Target, a bacterial DNA binding domain-containing protein of the excisionase family: MDKTTHCFNVAEVSEQTGLSISLVRKLTRKDEIPHIKIGRRILYPADALVGWLNKNTVGGTTPDKGGAANG

Starting binder, a 123-residue nanobody (VHH): QVQLVESGGALVQPGGSLRLSCAASGFTISRYFMRWYRQAPGKEREWVAGIIGRRLPPSYEDSVKGRFTISRDDARNTVYLQMNSLKPEDTAVYYCAATRFDSSSIIEAKQYWGQGTQVTVSS

Predicted structure:
Amino acid sequence: MDKTTHCFNVAEVSEQTGLSISLVRKLTRKDEIPHIKIGRRILYPADALVGWLNKNTVGGTTPDKGGAANG
Amino acid sequence: QVQLVESGGALVQPGGSLRLSCAASGFTISRYFMRWYRQAPGKEREWVAGIIGRRLPPSYEDSVKGRFTISRDDARNTVYLQMNSLKPEDTAVYYCAATRFDSSSIIEAKQYWGQGTQVTVSS
């Protein structure tokens, strides 16, 4: 697994994360989501994607937001 | 009516093991980014581990790699955190969080939190 990156295409990213295909493409166009360009193909390394999701998810920093945390 | 309920927190000796559970209701965990966070007294909450999808690898904060394992059981709609080789520095309230990414924006993704379960590692 080290050095060998399992990569997803845009549809697989959408399926695994719930992000829409159009949002993933927008994030890719803005160079905000980890990806590799090989010719016209765009691939998304799985390890980098999960790390990126964790760092960039909005409510990940506050346990007292929304009703669930203060139940 | 999304709800997350953590359980399994306890007082354990250093070197011990504990398994935390996070049972979800009101949604199926398979489409959610499920994460564990912890917060020690007087400290900021910190991320511990995360799991999303069936084909993406779980991820861990460096200080828990090799000691903690996050897993999921879709049939029970539950996420687990297996904690081995516990240290006093692991003492904290552990929170489960679920994030569903909106199809249109990751920045505005809805996130739900559990109430937390106390883990205390002390001899």

The site on the target combined helices and loops. The helices offered nonpolar side chains such as Leu23, Val50, Trp52 and Leu53 alongside polar Gln16, Thr17 and Asn54, while the loops at Gly18 to Ser20 and Thr57 to Thr61 offered backbone groups for hydrogen bonding. Numbering is sequential along each chain and follows no antibody scheme.

All structures and binding effects described here were computed, and none was measured. Each mutant was made from the best design so far, the incumbent, beginning with a starting design that could not be placed on the target with confidence.

## Mutant 1: F33Y, L56N, S103G

F33Y, L56N and S103G, one edit in each CDR, performed about level with the incumbent in silico. They added a hydroxyl to a ring, made a nonpolar position polar and allowed more backbone freedom in CDR3. Neither design had a reliable pose from which to read contacts, and the start was retained.

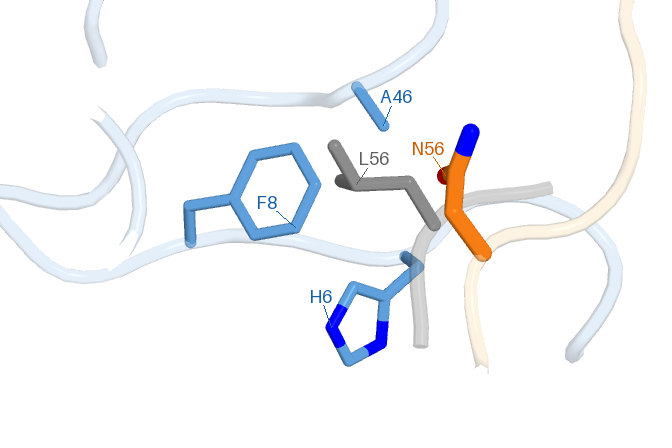
Binder edit L56N near target His6, Phe8 and Ala46, with the old binder laid onto the new pose, the old side chain in gray, the new one in orange and target residues in blue. In every panel, a dashed line is a polar contact in that particular model; the text goes by what most predictions agree on, which may be fewer bonds.

## Mutant 2: P57L, D102S, S105N

P57L in CDR2, with D102S and S105N in CDR3, underperformed the incumbent in silico and was dropped. The binder lost a proline's backbone restraint and a negative charge, but its placement remained too uncertain to connect either change to the result.

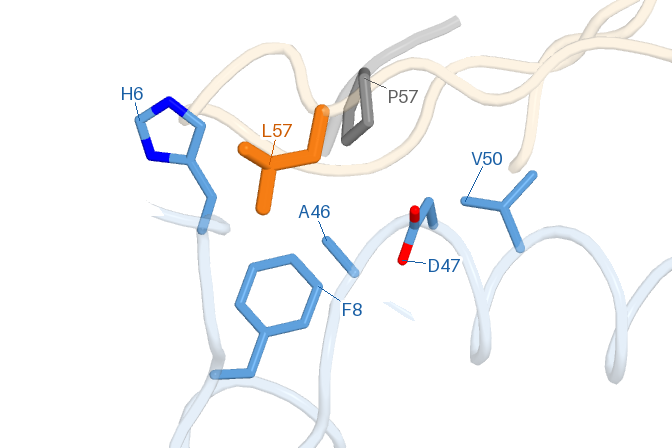
Binder edit P57L beside target His6, Phe8, Ala46, Asp47 and Val50.

## Mutant 3: I52L

On its own, I52L in CDR2 made no appreciable difference in silico. Leucine has the size and nonpolar character of isoleucine, with the branch one carbon farther out. This conservative swap left the binding mode unresolved and was not kept.

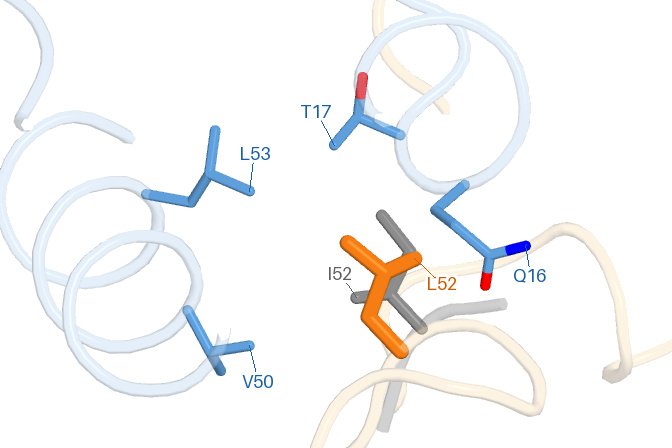
Binder edit I52L with target Gln16, Thr17, Val50 and Leu53.

## Mutant 4: L56N, T99V, I106V

Combining L56N in CDR2 with T99V and I106V in CDR3 gave a mutant that underperformed in silico. L56N had also appeared in the neutral first mutant, but with different partners, so the comparison isolated nothing. There were no dependable contacts to explain the loss.

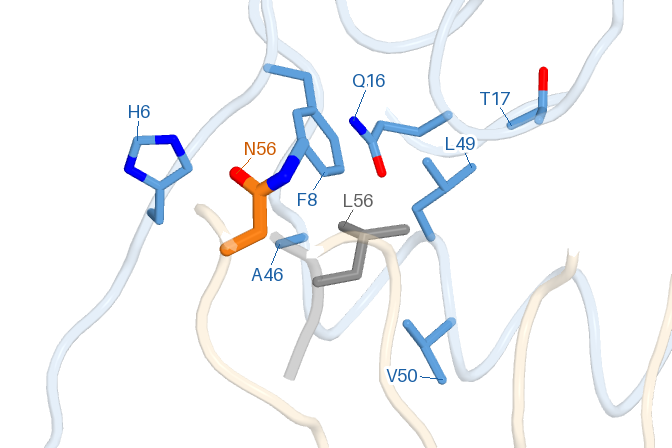
Binder edit L56N among target residues including Phe8, Gln16, Ala46 and Val50.

## Mutant 5: G53H, R55W, I106T

With G53H and R55W in CDR2 and I106T in CDR3, the binder underperformed the incumbent in silico. Two rings entered a short stretch of CDR2, and CDR3 lost some nonpolar surface. Either could have mattered, but the predicted pose was too doubtful to say.

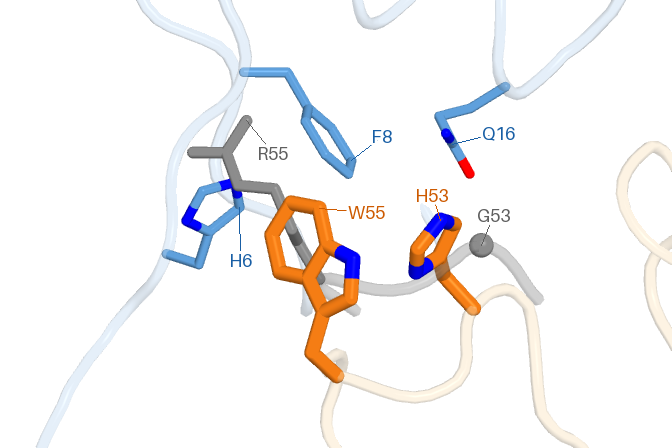
Binder edits R55W and G53H near target His6, Phe8 and Gln16, with the old binder superimposed on the new pose.

## Mutant 6: G53E, S59E, S105G

The set G53E, S59E and S105G also underperformed in silico. It put two negative charges into CDR2 and a glycine into CDR3. No clear binding mode emerged, so the cause stayed unknown.

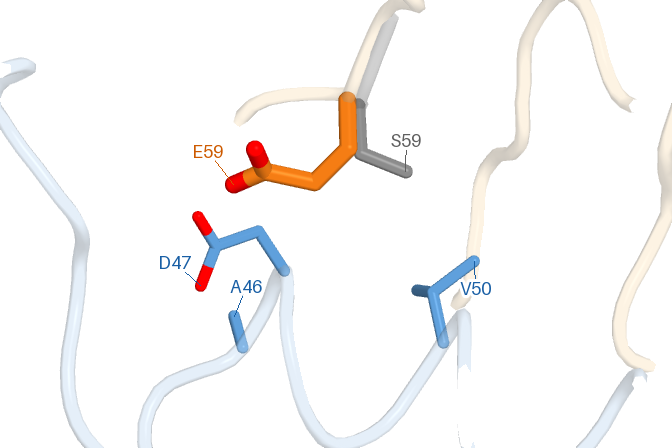
Binder edit S59E near target Ala46, Asp47 and Val50, with the old binder overlaid on the new pose.

## Mutant 7: R35H, S59L, S105W

R35H in CDR1, S59L in CDR2 and S105W in CDR3 together underperformed the incumbent in silico. Two serines became larger hydrophobic residues and an arginine became a shorter, mostly neutral histidine. The added nonpolar surface did not come with a convincing placement on the target.

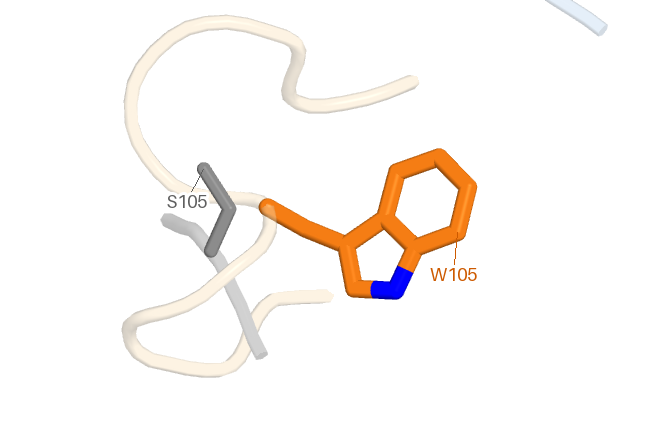
Binder edit S105W, with the old binder laid onto the new pose and no target residue near enough to draw.

## Mutant 8: R55Y, I106W, I107V

The mutant carrying R55Y, I106W and I107V underperformed in silico, leaving the start as the incumbent. CDR2 and CDR3 each gained an aromatic side chain, but without a trustworthy pose there was no telling whether those rings fitted.

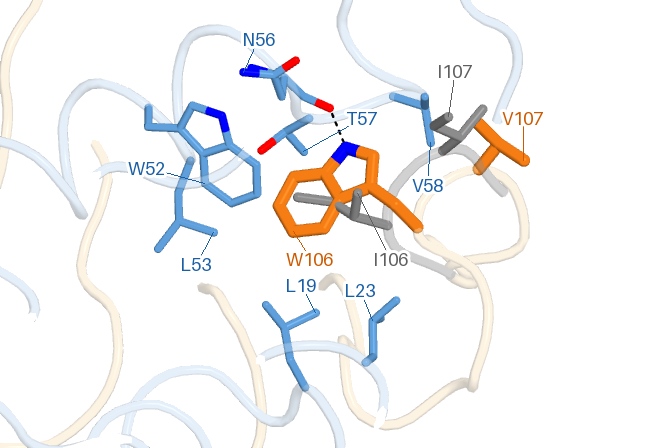
Binder edits I106W and I107V with target residues including Leu19, Leu23, Trp52 and Val58.

## Mutant 9: R54S, F101S, S103D

R54S in CDR2, with F101S and S103D in CDR3, outperformed the incumbent in silico, and all three edits were carried forward. The binder now had an interpretable pose. Its Asp103 hydrogen bonded to both the backbone and the side chain of target Ser20 and rested against target Leu23. The backbone of binder Ser54 bonded to target Gln16, while binder Ser101 only grazed target Thr17, Gly18 and Leu19.

A carboxylate is well suited to accepting bonds from a neighboring backbone amide and serine hydroxyl. Removing two bulky side chains may also have let the binder's loops approach more closely. Because the edits arrived together, none could be credited alone.

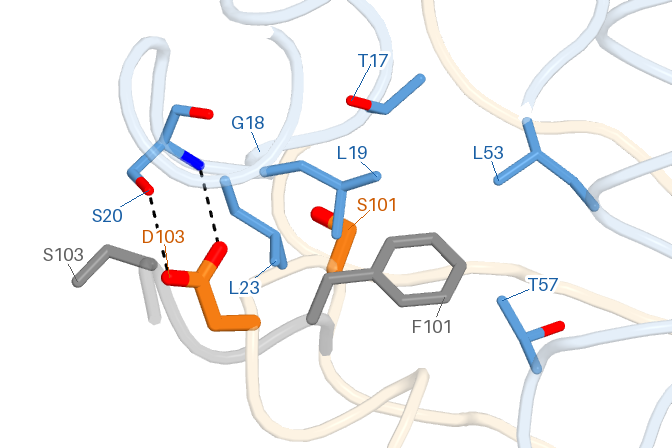
Binder edits S103D and F101S with target residues including Thr17, Gly18, Leu19, Ser20 and Leu23.

## Mutant 10: R35L, S101F, S105T

R35L, S101F and S105T underperformed the new incumbent by a wide margin in silico. In the incumbent, binder Arg35 hydrogen bonded to target Thr57 and the backbone of Val58, and lay against Gly60. Binder Ser105 touched target Thr57 and paired backbone to backbone with Val58.

The mutant lost its well-defined pose and was discarded. Leucine could not reproduce arginine's side-chain bonds, and restoring binder Phe101 may have crowded the target around Gly18, but the effects were not separated.

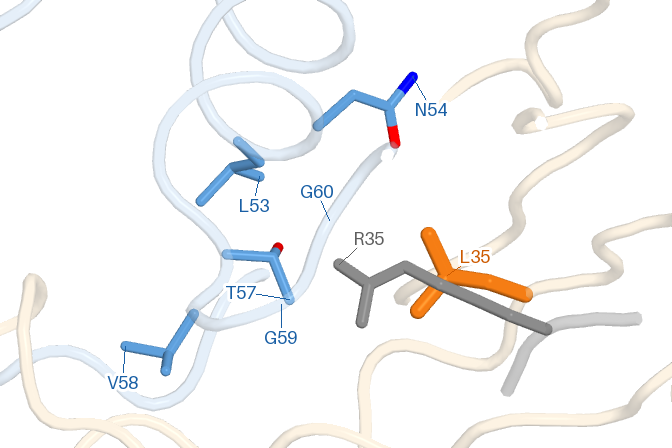
Binder edit R35L with target Leu53, Asn54 and Thr57 through Gly60.

## Mutant 11: F33S, I52L, S54T

After F33S, I52L and S54T, the binder heavily underperformed in silico and could no longer be placed reliably. Binder Phe33 had covered target Thr17, Leu53 and Thr57, binder Ile52 had touched target Thr17, and the backbone of binder Ser54 had bonded to target Gln16.

Losing the aromatic ring was a plausible cause, since the other two edits were conservative. That remained an inference, as I52L had been neutral only in a design without a settled pose.

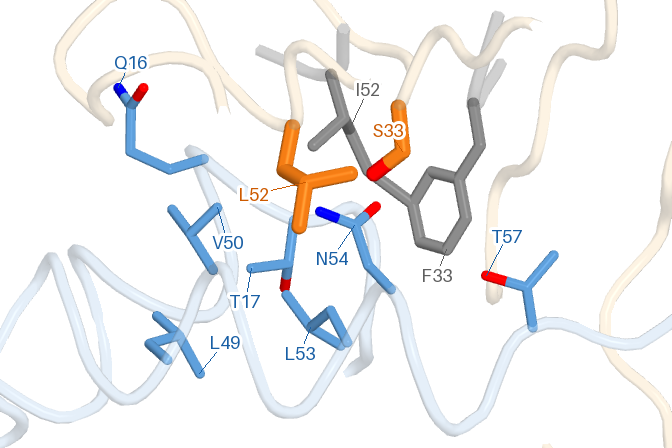
Binder edits I52L and F33S with target residues including Gln16, Thr17, Leu53 and Thr57.

## Mutant 12: S54L, P57I, D103L

S54L, P57I and D103L likewise underperformed the incumbent severely in silico. Binder Pro57 had sat against target Ala46, Asp47 and Val50, while binder Ser54 and Asp103 had bonded to target Gln16 and Ser20, respectively. No dependable pose survived. Leucine could not replace the carboxylate's hydrogen bonds, and removing proline may have loosened CDR2, so more than one explanation fitted.

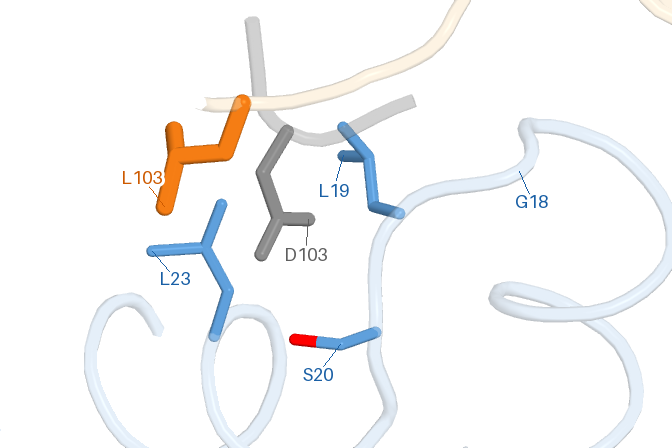
Binder edit D103L near target Gly18, Leu19, Ser20 and Leu23, with the mutant laid onto the earlier design's pose.

## Mutant 13: I106F

The single CDR3 edit I106F roughly tied with the incumbent in silico. Binder Ile106 had contacted target Leu19 and Trp52, and the larger ring kept both while reaching target Leu23, Asn56 and Thr57. Elsewhere, binder Trp113 lost its contact with target Pro63. The patch evidently had room for phenylalanine, but wider coverage brought no net predicted benefit, and isoleucine stayed.

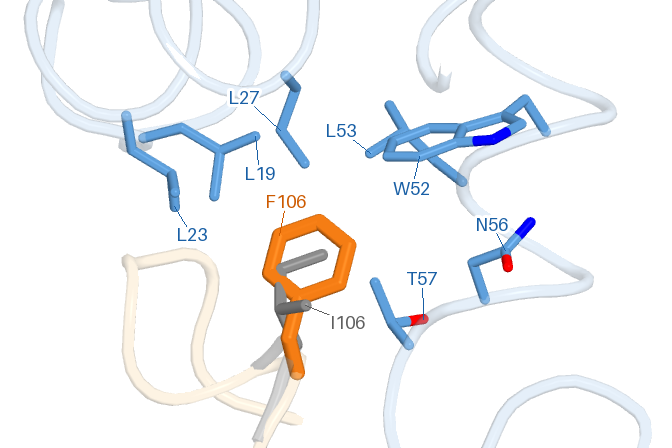
Binder edit I106F with target residues including Leu19, Leu23, Trp52, Asn56 and Thr57.

## Mutant 14: I52Y

With I52Y alone, the binder outperformed the incumbent in silico and replaced it. Binder Ile52 had leaned on target Thr17, whereas Tyr52 lay against target Val50 and Leu53 and hydrogen bonded to Asn54. Binder Gly53 also gained a bond between its backbone and that of target Gln16, although the backbone of binder Trp113 lost one to target Asn70.

Here the gain belonged to one edit. Tyrosine probably suited this helix because its ring covered nonpolar side chains while its hydroxyl reached a polar neighbor, a combination that neither isoleucine nor leucine offered.

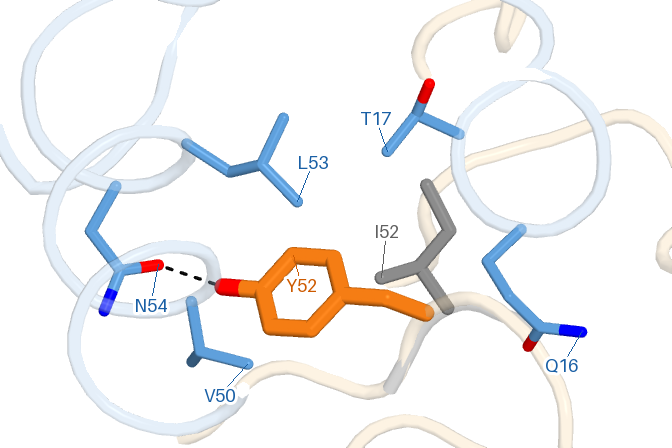
Binder edit I52Y with target Gln16, Thr17, Val50, Leu53 and Asn54.

## Mutant 15: F33R, T99V, I107Y

F33R, T99V and I107Y underperformed in silico and were not adopted. Where binder Phe33 had pressed against target Thr17, Leu53 and Thr57, arginine merely brushed the two threonines. Binder Thr99 had touched target Val58 and bonded to its backbone, but valine made no consistent contact. Neither did binder position 107, before or after.

The pose shifted, and binder Arg35 lost its interactions with target Thr57, Val58 and Gly60. A second arginine so close to it, facing partly nonpolar surface, may have been unfavorable.

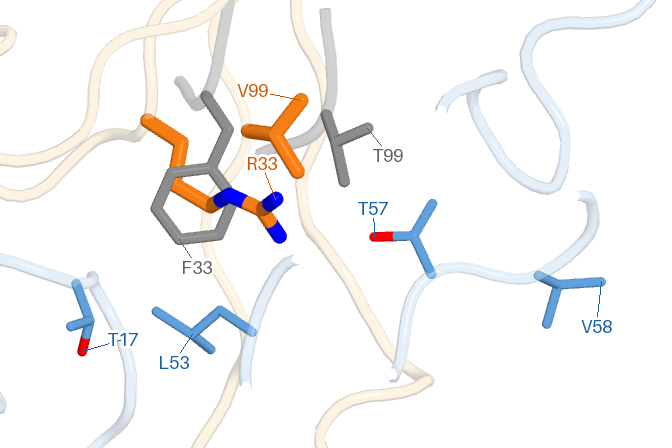
Binder edits F33R and T99V with target Thr17, Leu53, Thr57 and Val58.

## Mutant 16: R35G, T99V, I107Y

R35G, T99V and I107Y outperformed the incumbent by a large margin in silico, and all three were carried forward. Binder Gly35 gave up arginine's contacts with target Thr57, Val58 and Gly60. Binder Val99 lay against target Gly59 in place of threonine's bond to Val58, and binder Tyr107 just skimmed target Asn56 and Val58.

The pose shifted here too. Binder Phe33 left target Thr17, Leu53 and Thr57 for Gly60, binder Arg31 met target Glu15, and binder Arg100 bonded to the backbone of target Gly18.

The previous mutant shared T99V and I107Y, so the difference between the two lay in keeping binder Phe33 and replacing Arg35. Removing the long side chain may have let the target loop settle differently. However, R35G was never tested alone, and the edited residues' own contacts did not explain so large a gain.

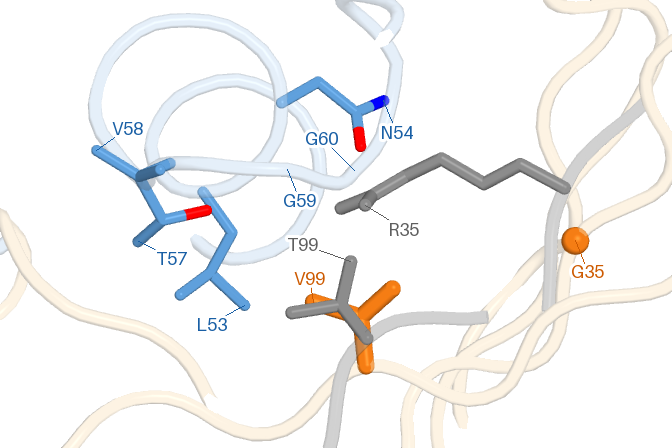
Binder edits R35G and T99V with target Leu53, Asn54 and Thr57 through Gly60.

## Mutant 17: S54L

S54L left performance essentially unchanged in silico, so serine stayed. Both binder residues bonded to target Gln16 through their backbone, which probably explained the tolerance. In hindsight, this pointed toward P57I or D103L as the trouble in mutant 12, although the background had since changed.

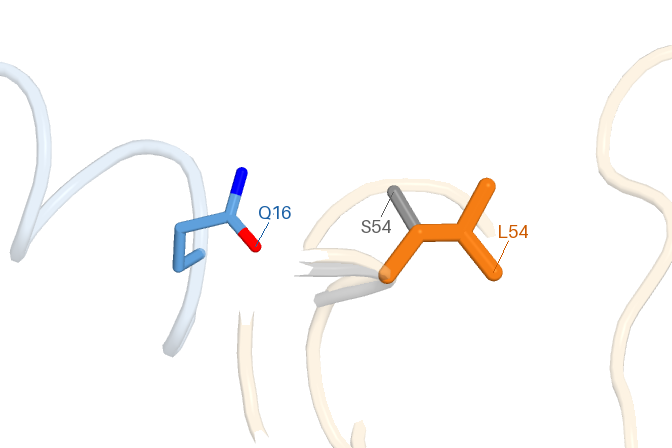
Binder edit S54L beside target Gln16.

## Mutant 18: D103H, S104E, I106F

The CDR3 edits D103H, S104E and I106F greatly underperformed the incumbent in silico. Binder Asp103 had rested on target Ser20 and bonded to it through its own backbone, and the backbone of binder Ser104 had bonded to target Lys26. Binder Ile106 had contacted target Trp52, Asn56 and Thr57 while pairing backbones with Val58.

The mutant's placement became uncertain, perhaps because the new side chains disturbed the loop shape those backbone bonds needed. I106F had been tolerated alone, but before the pose shifted, so it could not be cleared.

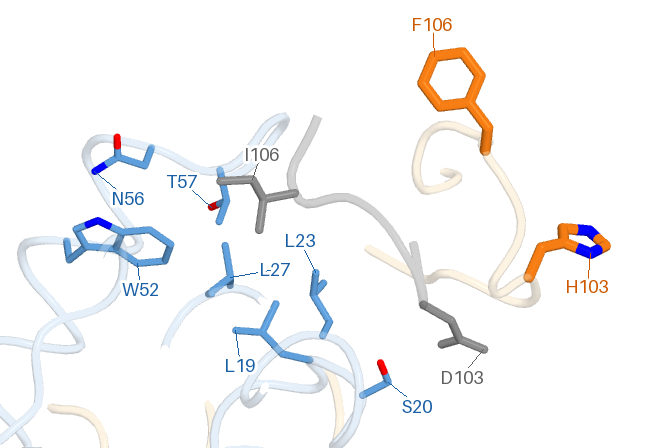
Binder edits I106F and D103H near target residues including Ser20, Leu23, Trp52 and Thr57, with the mutant overlaid on the earlier design's pose.

## The resulting design

The best design overall was mutant 16: QVQLVESGGALVQPGGSLRLSCAASGFTISRYFMGWYRQAPGKEREWVAGIYGSRLPPSYEDSVKGRFTISRDDARNTVYLQMNSLKPEDTAVYYCAAVRSDDSSIYEAKQYWGQGTQVTVSS

It carried R35G, I52Y, R54S, T99V, F101S, S103D and I107Y. It far outperformed the start in silico, although its interface was predicted with only moderate confidence.

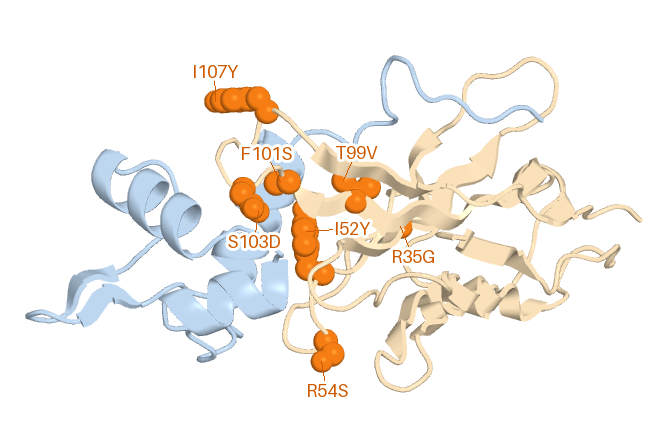
The whole final complex, with the target in pale blue, the binder in pale orange and side chains that differ from the start as orange spheres.

## What the predictions favored

Against the target's helices, the predictions favored a tyrosine at binder position 52, the one improvement traced to a single edit, whose ring finally lay on target Thr17 and Leu53. Nonpolar binder Leu56 and Pro57 covered the surface around target Phe8, Ala46 and Val50. Binder Arg55 formed a salt bridge with target Glu12, and binder Ser59 bonded to target Asn54. Binder residues 53 to 55 held target Gln16 through their backbone, with serine or leucine serving about equally at 54.

Around target Gly18 and Ser20, the favored binder combined a small Ser101 with Asp103, supported by hydrogen bonds from Arg31 and Arg100. Along target Thr57 to Thr61, it paired glycine at position 35 with nonpolar Phe33, Val99, Ile106 and Ala109, plus framework Tyr37 and Trp47.

The predictions disfavored combinations that removed the binder's Phe33 ring, replaced Pro57 or Asp103, or restored a bulky residue at 101, though each of those warnings came from edits made in groups. Extra contacts alone were a poor guide: a larger ring at binder position 106 gained nothing, while the largest predicted improvement gave up several hydrogen bonds as the binder shifted its pose.